User: The surface this antibody Fv covers on its target, the bacterial UPF0102 protein AB198_00040, spans a helical face, neighbouring strands and loops, and the tail of the chain.

Target: MYNKNFSKEPTEKQKIGQIGEDRACEYLEKNGYGVIERNYLKKWGEIDIVAKKASKIHFIEVKSVSRNLEDVTHVTKDTYNPEDNMHPWKLERLGRAVQSYLLDRNVPDEVEWQFDLVTVYIDMNKRLSRVEIMEDLVL

Starting Fv: VH: EVQLQQSGPELVKPGASVKISCKASGYIVRFYNMNWVKQSHGKNLEWIGLIDGSRGKTRYNQKFKGKATLTVDKSSRTAYMELLSLTSEDSAVYYCARQRLMNRYMDVWGAGTTVTVSS VL: DIQMTQTTSSLSASLGDRVTISCRASQDISNFLHWYQQKPDGTVNLLIFYASSLASGVPSRFSGSGSGTDYSLTISNLEQEDIATYFCQQGYSSTWTFGGGTKLEIK

Predicted starting complex, target first:
């Protein structure tokens, strides 16, 4: 049984996460994605955003980072393996949730899907954000 | 019953290439990656890389980039590994091993394919 | 790459014994530690995943423990079929690595 905590006041971390997810959805809609579902949640895992583009399903993890935005525009560092930008426990939870989603929604075998990471950099003082996407992670 | 059937032993000359196979049966391939693992001298295990059973997307151990190429034929449910520019250092037993997507371990292994590089 | 160390390369024990095989990681791997058994004929089986979870069909005399950098596989009530080489593997980083293996022999 899953019970959601009905706390009246979100923490700063929760506020940053909510802003990040909202900005991610705005970015996705602006870039030709159709957001199908947000916060698909199971006891064993979760998917932040499920979106569709060109008949492909995108399972999206949103990472929110609070920081000052300066003239340097590249804040996501290219890594040798892009998957290293995600904590392994989050990857495992995402994978369990994706399998559940594909079965629960009866997604046909021929429908392609991929994993994407959206990073939202948020400057709370200036009320600015920057969105970066790493597409088609192999997990 | 889940099965991974690997191709038979290979005896090859230095400088040549070899392509070995791993045929999957008994499970839904779209929920799994196929991994390849090298065992040298009956001892050391090295992860070579993986390929997504649905999309054919790969992830390699950097050590094996340029040495190994992973592919999959979805219609025959067969994964392939090609080894290039063989040397005696490539003589080993090569395993394919199934991994459920997002799991960080390999739950079913093939029986292994022995590759012997000799002049 | 994360280095995985099994300091005991071979181990000899009697039937019915309790044996413990150790595996150490060069950094914290957050329980992304798995154990495999390789039989003398080369057959490889998953025993333990995520440090302590028993794989399907594996006898309860096998157990895994540990956290952080230090992990152990324990075999209680050793049986003849347990003659094998045991490998640990980390799945924490994007490049997976194995320990050097511990060969278990029965006197």
């Amino acid at each position: 049984m899953y019970n959601k905590n009905f706390s009246k006041e979100p923490t700063e971390k929760q506020k940053i996460g909510q802003i990040g997810e909202d900005r991610a959805c705005e970015y996705l809609e602006k870039n030709g994605y159709g957001v199908i579902e947000r916060n698909y949640l199971k006891k064993w895992g979760e998917i932040d955003i499920v979106a569709k583009k060109a008949s492909k399903i995108h399972f999206i993890e949103v990472k929110s980072v609070s920081r000052n935005l300066e003239d340097v525009t590249h804040v996501t560092k290219d890594t040798y393996n892009p998957e290293d930008n995600m904590h392994p426990w989050k990857l495992e939870r995402l994978g369990r949730a994706v399998q559940s989603y594909l079965l629960d929604r009866n997604v046909p075998d021929e429908v392609e899907w991929q994993f994407d990471l959206v990073t939202v950099y948020i400057d709370m003082n200036k009320r600015l954000s920057r969105v970066e996407i790493m597409e088609d992670l192999v997990l | 019953e889940v099965q991974l059937q690997q191709s038979g032993p290979e005896l090859v000359k230095p400088g040549a290439s070899v392509k070995i196979s791993c045929k999957a049966s008994g499970y839904i391939v779209r929920f799994y990656n196929m991994n390849w693992v090298k065992q040298s001298h009956g001892k050391n295990l090295e992860w070579i890389g993986l390929i997504d059973g649905s999309r054919g997307k790969t992830r390699y151990n950097q050590k094996f980039k340029g040495k190994a190429t992973l592919t999959v034929d979805k219609s025959s449910r067969t994964a392939y590994m090609e080894l290039l520019s063989l040397t005696s250092e490539d003589s080993a037993v090569y395993y394919c091993a199934r991994q459920r997507l997002m799991n960080r371990y390999m739950d079913v292994w093939g029986a292994g394919t022995t590759v012997t590089v000799s002049s | 790459d994360i280095q995985m160390t099994q300091t005991t390369s071979s181990l000899s024990a009697s039937l019915g014994d309790r044996v413990t095989i150790s595996c150490r990681a060069s950094q914290d791997i957050s329980n992304f530690l798995h154990w495999y058994q390789q039989k003398p004929d080369g057959t490889v089986n998953l025993l333990i995943f995520y440090a302590s979870s028993l794989a399907s069909g594996v006898p309860s005399r096998f157990s895994g423990s540990g956290s952080g950098t230090d992990y152990s596989l324990t075999i209680s009530n050793l049986e003849q079929e347990d003659i094998a080489t045991y490998f640990c593997q980390q799945g924490y980083s994007s490049t997976w690595t194995f320990g050097g293996g511990t060969k278990l022999e029965i006197k």

How should I read the substitutions?

Advisor: Binder residues carry HC or LC, for heavy or light chain, and are numbered sequentially along each chain. Residues without a prefix belong to the target. Each design is compared with the template, the best design so far. All structures and effects come from comparing computed models, and none is measured.

User: LC F32, in CDR-L1, rests against P88 and W89. Is it true that LC F32W would leave binding unaffected?

Advisor: Yes, predicted binding is essentially unaffected, so the template stays. The tryptophan keeps P88 and trades W89 for E92, while a few contacts elsewhere lapse. Either aromatic ring seems adequate here.

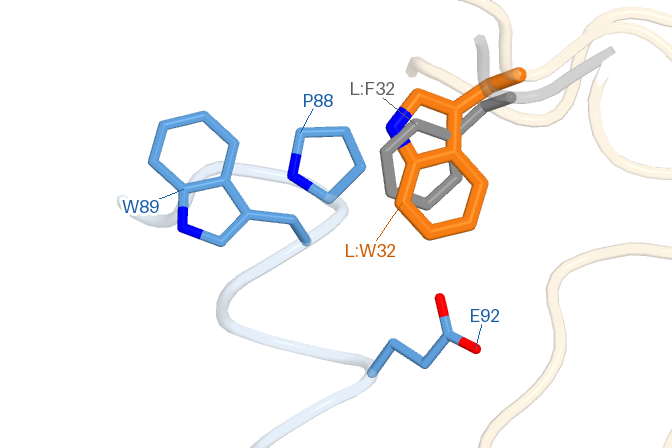
LC F32W beside P88, W89 and E92, with the old side chain gray, the new one orange and target residues blue. Here and below, any dashes link polar atoms that lie close in one sampled model; the text goes by what most predictions agree on, which may be fewer bonds.

User: HC L50, in CDR-H2, only grazes V138. Could HC L50M give a tighter hold?

Advisor: No, the modelled hold stays similar, and leucine remains. Methionine brushes V138 and L139, and the binder shifts, gaining a hydrogen bond to E92 but losing those from LC S94 to N81 and the D84 backbone. The changes may cancel out.

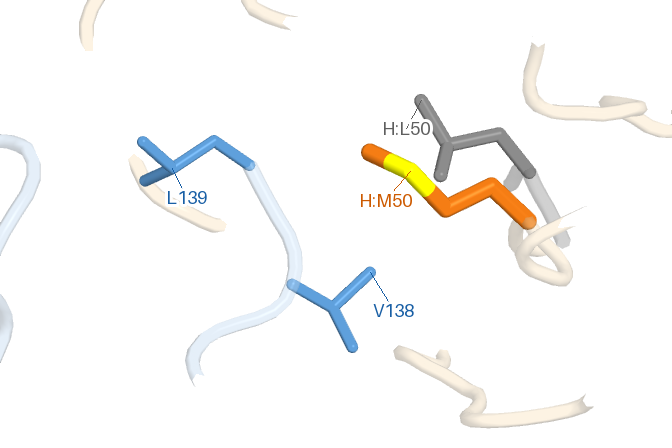
HC L50M with target V138 and L139.

User: HC R30, in CDR-H1, forms a salt bridge with D109 and hydrogen bonds to the V107 and P108 backbone. HC R59, in CDR-H2, touches V138 and bonds to its backbone. Would HC R30K/R59M be a stronger or weaker candidate?

Advisor: Weaker, the predictions suggest, so it is dropped. The binder cannot be placed reliably, leaving no contacts to explain the result. Arginine's capacity for multiple hydrogen bonds may matter at either position.

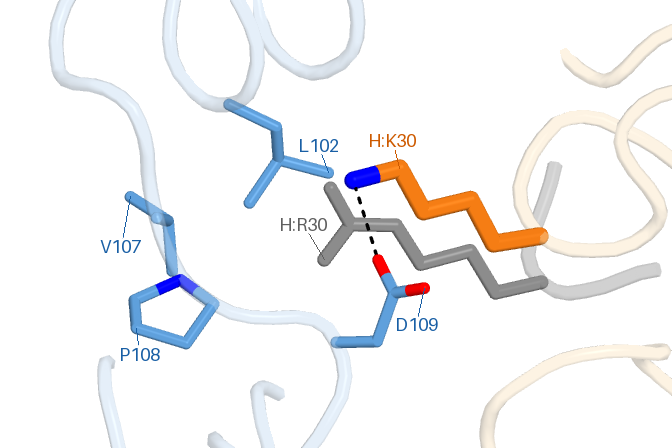
HC R30K with target L102, V107, P108 and D109.

User: HC M102, in CDR-H3, lies among L91, L94, G95, F115 and L139. LC W96, in CDR-L3, has no stable contact. Could HC M102F/LC W96R boost binding?

Advisor: Yes, a boost is predicted, and this becomes the template. The phenylalanine keeps that patch except for F115, and the arginine hydrogen bonds to the L139 backbone. HC R59 exchanges its V138 bond for a salt bridge with E83. L139 ends the modelled chain, so its carboxylate could welcome a positive charge, but neither substitution can be credited alone.

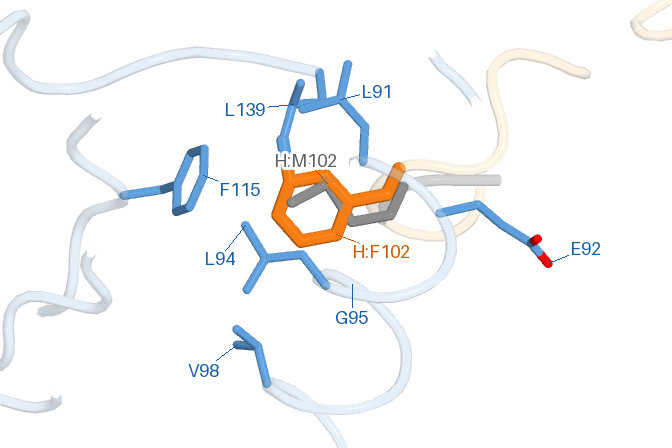
HC M102F with target L91, L94, G95, F115 and L139.

User: HC F31, in CDR-H1, covers Q99, L102 and L103, while HC F102 meets L91, L94, G95 and L139. Hypothetically, would HC F31H/F102L make binding worse or better?

Advisor: Far worse in the prediction, so both phenylalanines stay. The leucine reaches the same partners, but histidine only skims Q99 and L102. A polar ring probably suits this leucine-rich patch poorly, though the smaller side chain at HC 102 may also cost something.

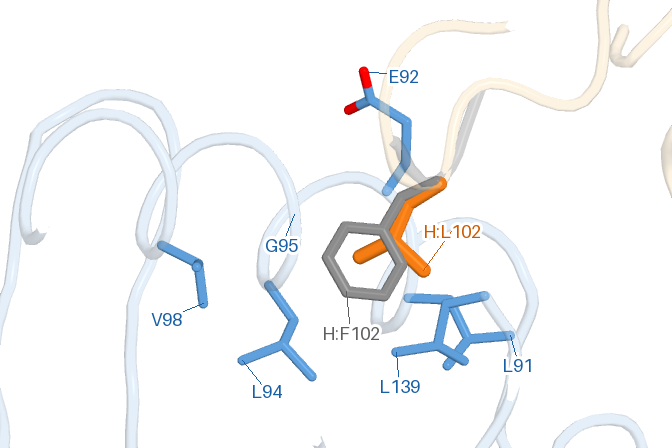
HC F102L with target L91, L94, G95 and L139.

User: HC L101, in CDR-H3, leans on W113 in the starting design. Is it true that HC L101F would leave binding unaffected?

Advisor: No, predicted binding rises, making this the template. The ring lies against G95, Q99, F115 and L139, and HC F102 moves from L91 and L139 toward E92, R96 and Q99. Having no side chain, G95 probably leaves room for a broad ring to bridge helix and strand.

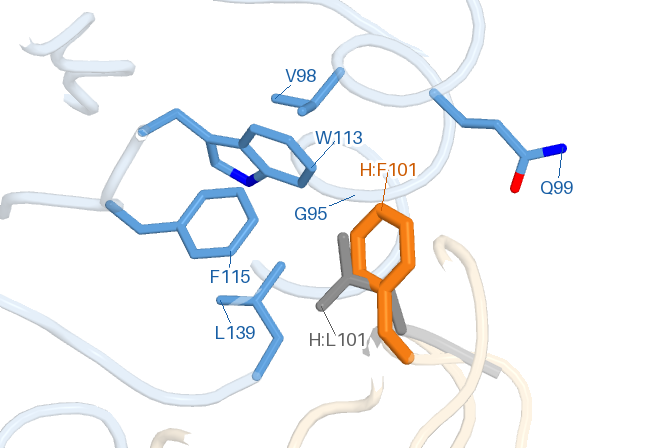
HC L101F with target G95, Q99, W113, F115 and L139.

User: In this template HC R104, in CDR-H3, hydrogen bonds to the L139 backbone. Could HC R104L give a tighter hold?

Advisor: No, the predicted hold is much looser, and arginine stays. Leucine settles against P88 instead, and the contacts of HC R59 rearrange. The target's chain end seems to need a positive hydrogen bond donor here, which a hydrocarbon side chain cannot supply.

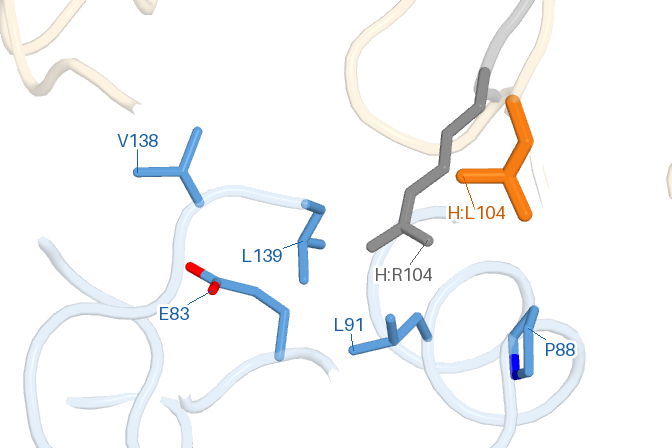
HC R104L with target E83, P88, L91, V138 and L139.

User: HC R55, in CDR-H2, pairs with D136, touches F115 and bonds to the L137 backbone. LC S94, in CDR-L3, touches E83 and hydrogen bonds to N81 and D84. Would HC R55L/LC S94A be a stronger or weaker candidate?

Advisor: Weaker, according to the models, so the template stands. Leucine contacts only E112, giving up the salt bridge. Alanine stays against N81 and E83 and keeps a backbone bond to D84, but lacks serine's hydroxyl. Either polar loss could be responsible.

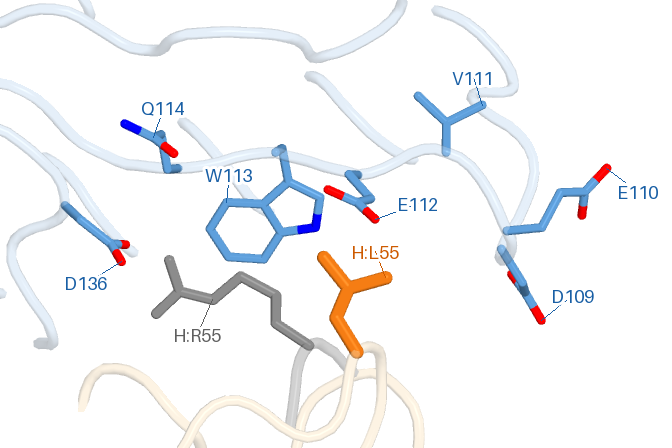
HC R55L with target E112, W113 and D136.

User: HC F31 still covers Q99, L102 and L103, and LC Y92, in CDR-L3, sits against P88. Could HC F31N/LC Y92R boost binding?

Advisor: No, it is expected to reduce binding and is not kept. The arginine retains P88, but asparagine hardly reaches Q99 and leaves both leucines. As with histidine, lost hydrophobic cover at HC 31 is a plausible cause, although neither design isolates it.

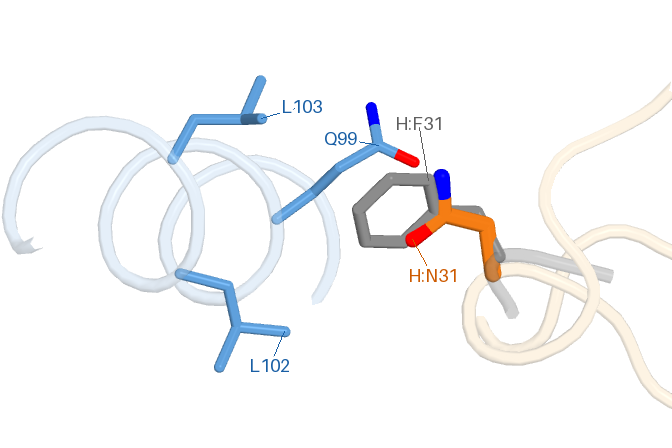
HC F31N with target Q99, L102 and L103.

User: Neither HC D52, in CDR-H2, nor HC Q99, in CDR-H3, holds a consistent contact now. Hypothetically, would HC D52Y/Q99S make binding worse or better?

Advisor: Better, as modelled, and both enter the template. Tyrosine lies against V138 and hydrogen bonds to the L137 backbone, which HC R55 releases as it moves toward E112 and K56. The serine makes no lasting contact. Tyrosine's ring and hydroxyl plausibly suit the tail's greasy side chains and exposed backbone, but the serine could help indirectly.

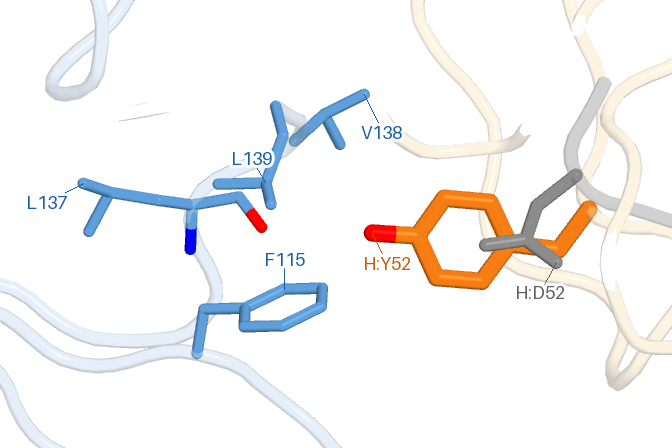
HC D52Y with target F115, L137, V138 and L139.

User: HC Y52 now engages L137 and V138, while HC R59 bonds to N81, touches V138 and pairs with E83. Is it true that HC Y52K/R59Q would leave binding unaffected?

Advisor: No, predicted binding drops, so neither is adopted. Lysine makes only glancing contact with F115, L137 and V138. Glutamine keeps V138 but loses N81 and E83. The cost may come from the missing ring, the missing salt bridge or both.

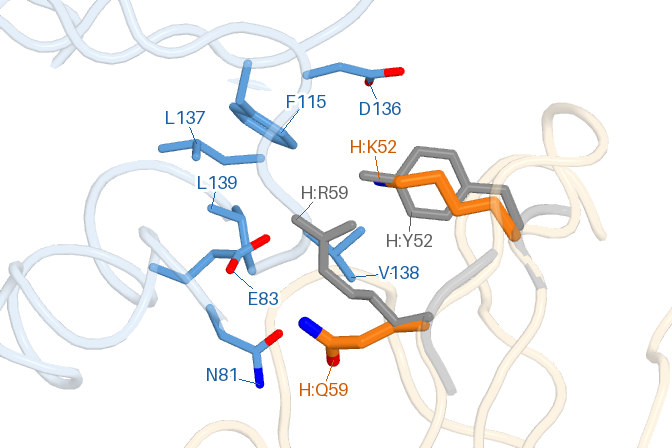
HC Y52K/R59Q with target N81, E83, F115, L137 and V138.

User: HC R55 pairs with D136, touches E112 and bonds to the W113 backbone, though it sits near the positive K56. HC R104 bonds to the L139 backbone. Could HC R55I/R104V give a tighter hold?

Advisor: No, the computed hold is far looser, and both arginines stay. Isoleucine just brushes E112 and W113, valine finds no regular partner, and HC Y52 loses its L137 bond. LC R96 bonds to L139, evidently without compensating. This fits the result for HC R104L, leaving the share of HC R55I uncertain.

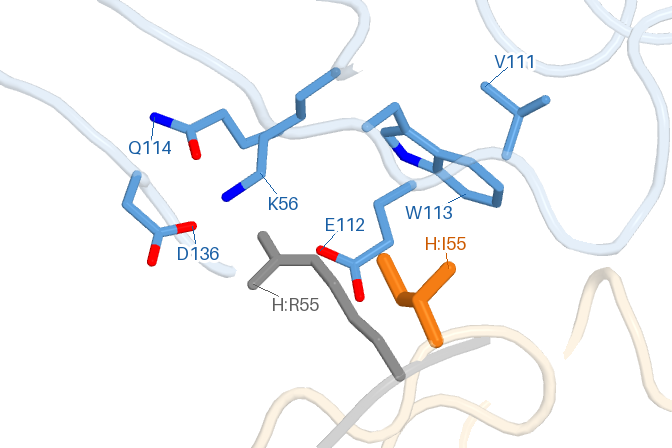
HC R55I with target K56, E112, W113 and D136.

User: HC F101 contacts G95, V98, Q99, F115 and L139, and HC F102 lies along E92, G95, R96 and Q99. Would HC F101L/F102L be a stronger or weaker candidate?

Advisor: Much weaker, by prediction, so the template is unchanged. HC L101 keeps only V98 and F115, while HC L102 falls back among L91, L94, G95, F115 and L139. Hydrophobicity alone seems insufficient, and flat rings probably cover this helix better. That agrees with the earlier gain from HC L101F.

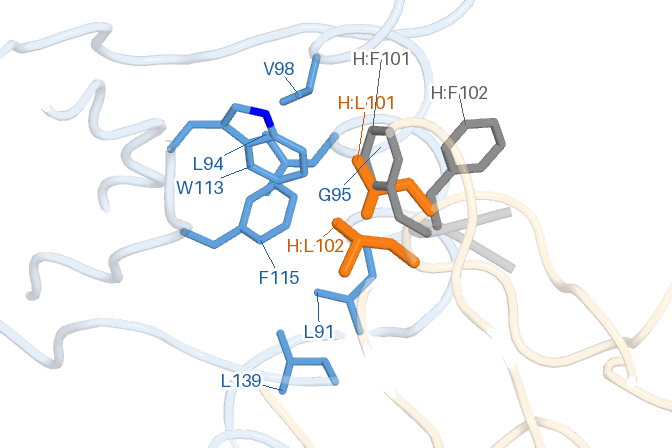
HC F101L/F102L with target L91, L94, G95, V98, F115 and L139.

User: LC Y50, in CDR-L2, touches E92 and hydrogen bonds to it. Could LC Y50P boost binding?

Advisor: No, predicted binding stays level, and tyrosine is retained. Proline has no persistent target contact, so the tyrosine's bond apparently adds little, perhaps because water competes for it.

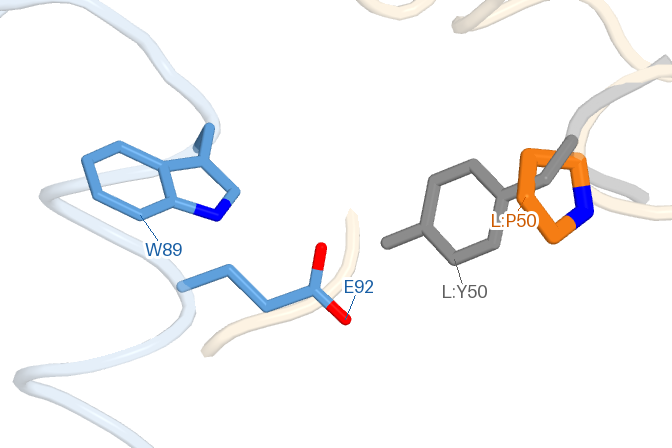
LC Y50P with target W89 and E92.

User: HC N103, in CDR-H3, also hydrogen bonds to E92. Hypothetically, would HC N103L make binding worse or better?

Advisor: Neither, in the models, so asparagine stays. Leucine rests against E92 without the bond, while HC R100 adds contact with Q99 and HC F102 with L139. The extra packing may offset a modest polar loss.

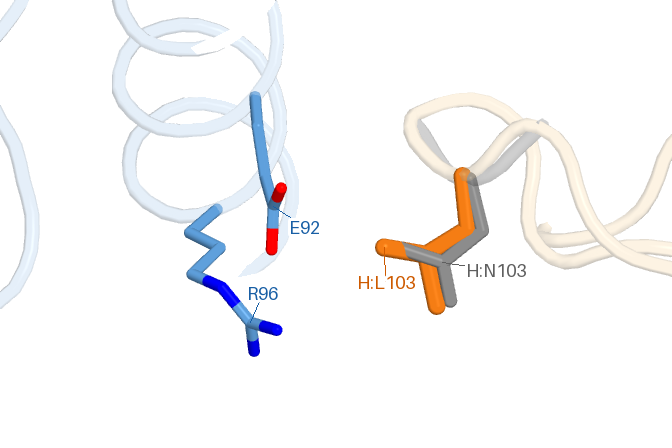
HC N103L with target E92 and R96.

User: Which design is best overall?

Advisor: It carries HC D52Y/Q99S/L101F/M102F and LC W96R. It is predicted to bind far better than the starting Fv, with a confidently modelled interface.

Its sequence: VH: EVQLQQSGPELVKPGASVKISCKASGYIVRFYNMNWVKQSHGKNLEWIGLIYGSRGKTRYNQKFKGKATLTVDKSSRTAYMELLSLTSEDSAVYYCARSRFFNRYMDVWGAGTTVTVSS VL: DIQMTQTTSSLSASLGDRVTISCRASQDISNFLHWYQQKPDGTVNLLIFYASSLASGVPSRFSGSGSGTDYSLTISNLEQEDIATYFCQQGYSSTRTFGGGTKLEIK

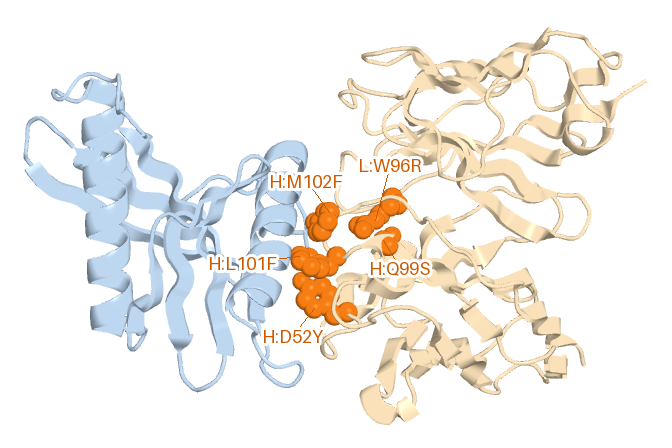
The whole final complex, with the target pale blue, the binder pale orange and side chains that differ from the start as orange spheres.

User: What does this target want from a binder?

Advisor: The predictions favor aromatic rings over its hydrophobic surface and arginines at the acidic sites around it. The clearest single-substitution evidence supports phenylalanine at HC 101, between G95 and F115, and arginine at HC 104, bonded to the L139 backbone.

Designs with paired substitutions also favor phenylalanine at HC 102 along the helix, phenylalanine at HC 31 over L102 and L103, and tyrosine at HC 52 against L137 and V138. With the same caveat, they support arginines at HC 30, HC 55 and HC 59, facing D109, D136 and E83. LC 32, LC 50, HC 50 and HC 103 each tolerate the replacement tried, and the individual hydrogen bonds to E92 look dispensable.

The models argue against shrinking the CDR-H3 rings to leucine, placing polar side chains at HC 31, and replacing the arginines at the target's tail with aliphatic residues.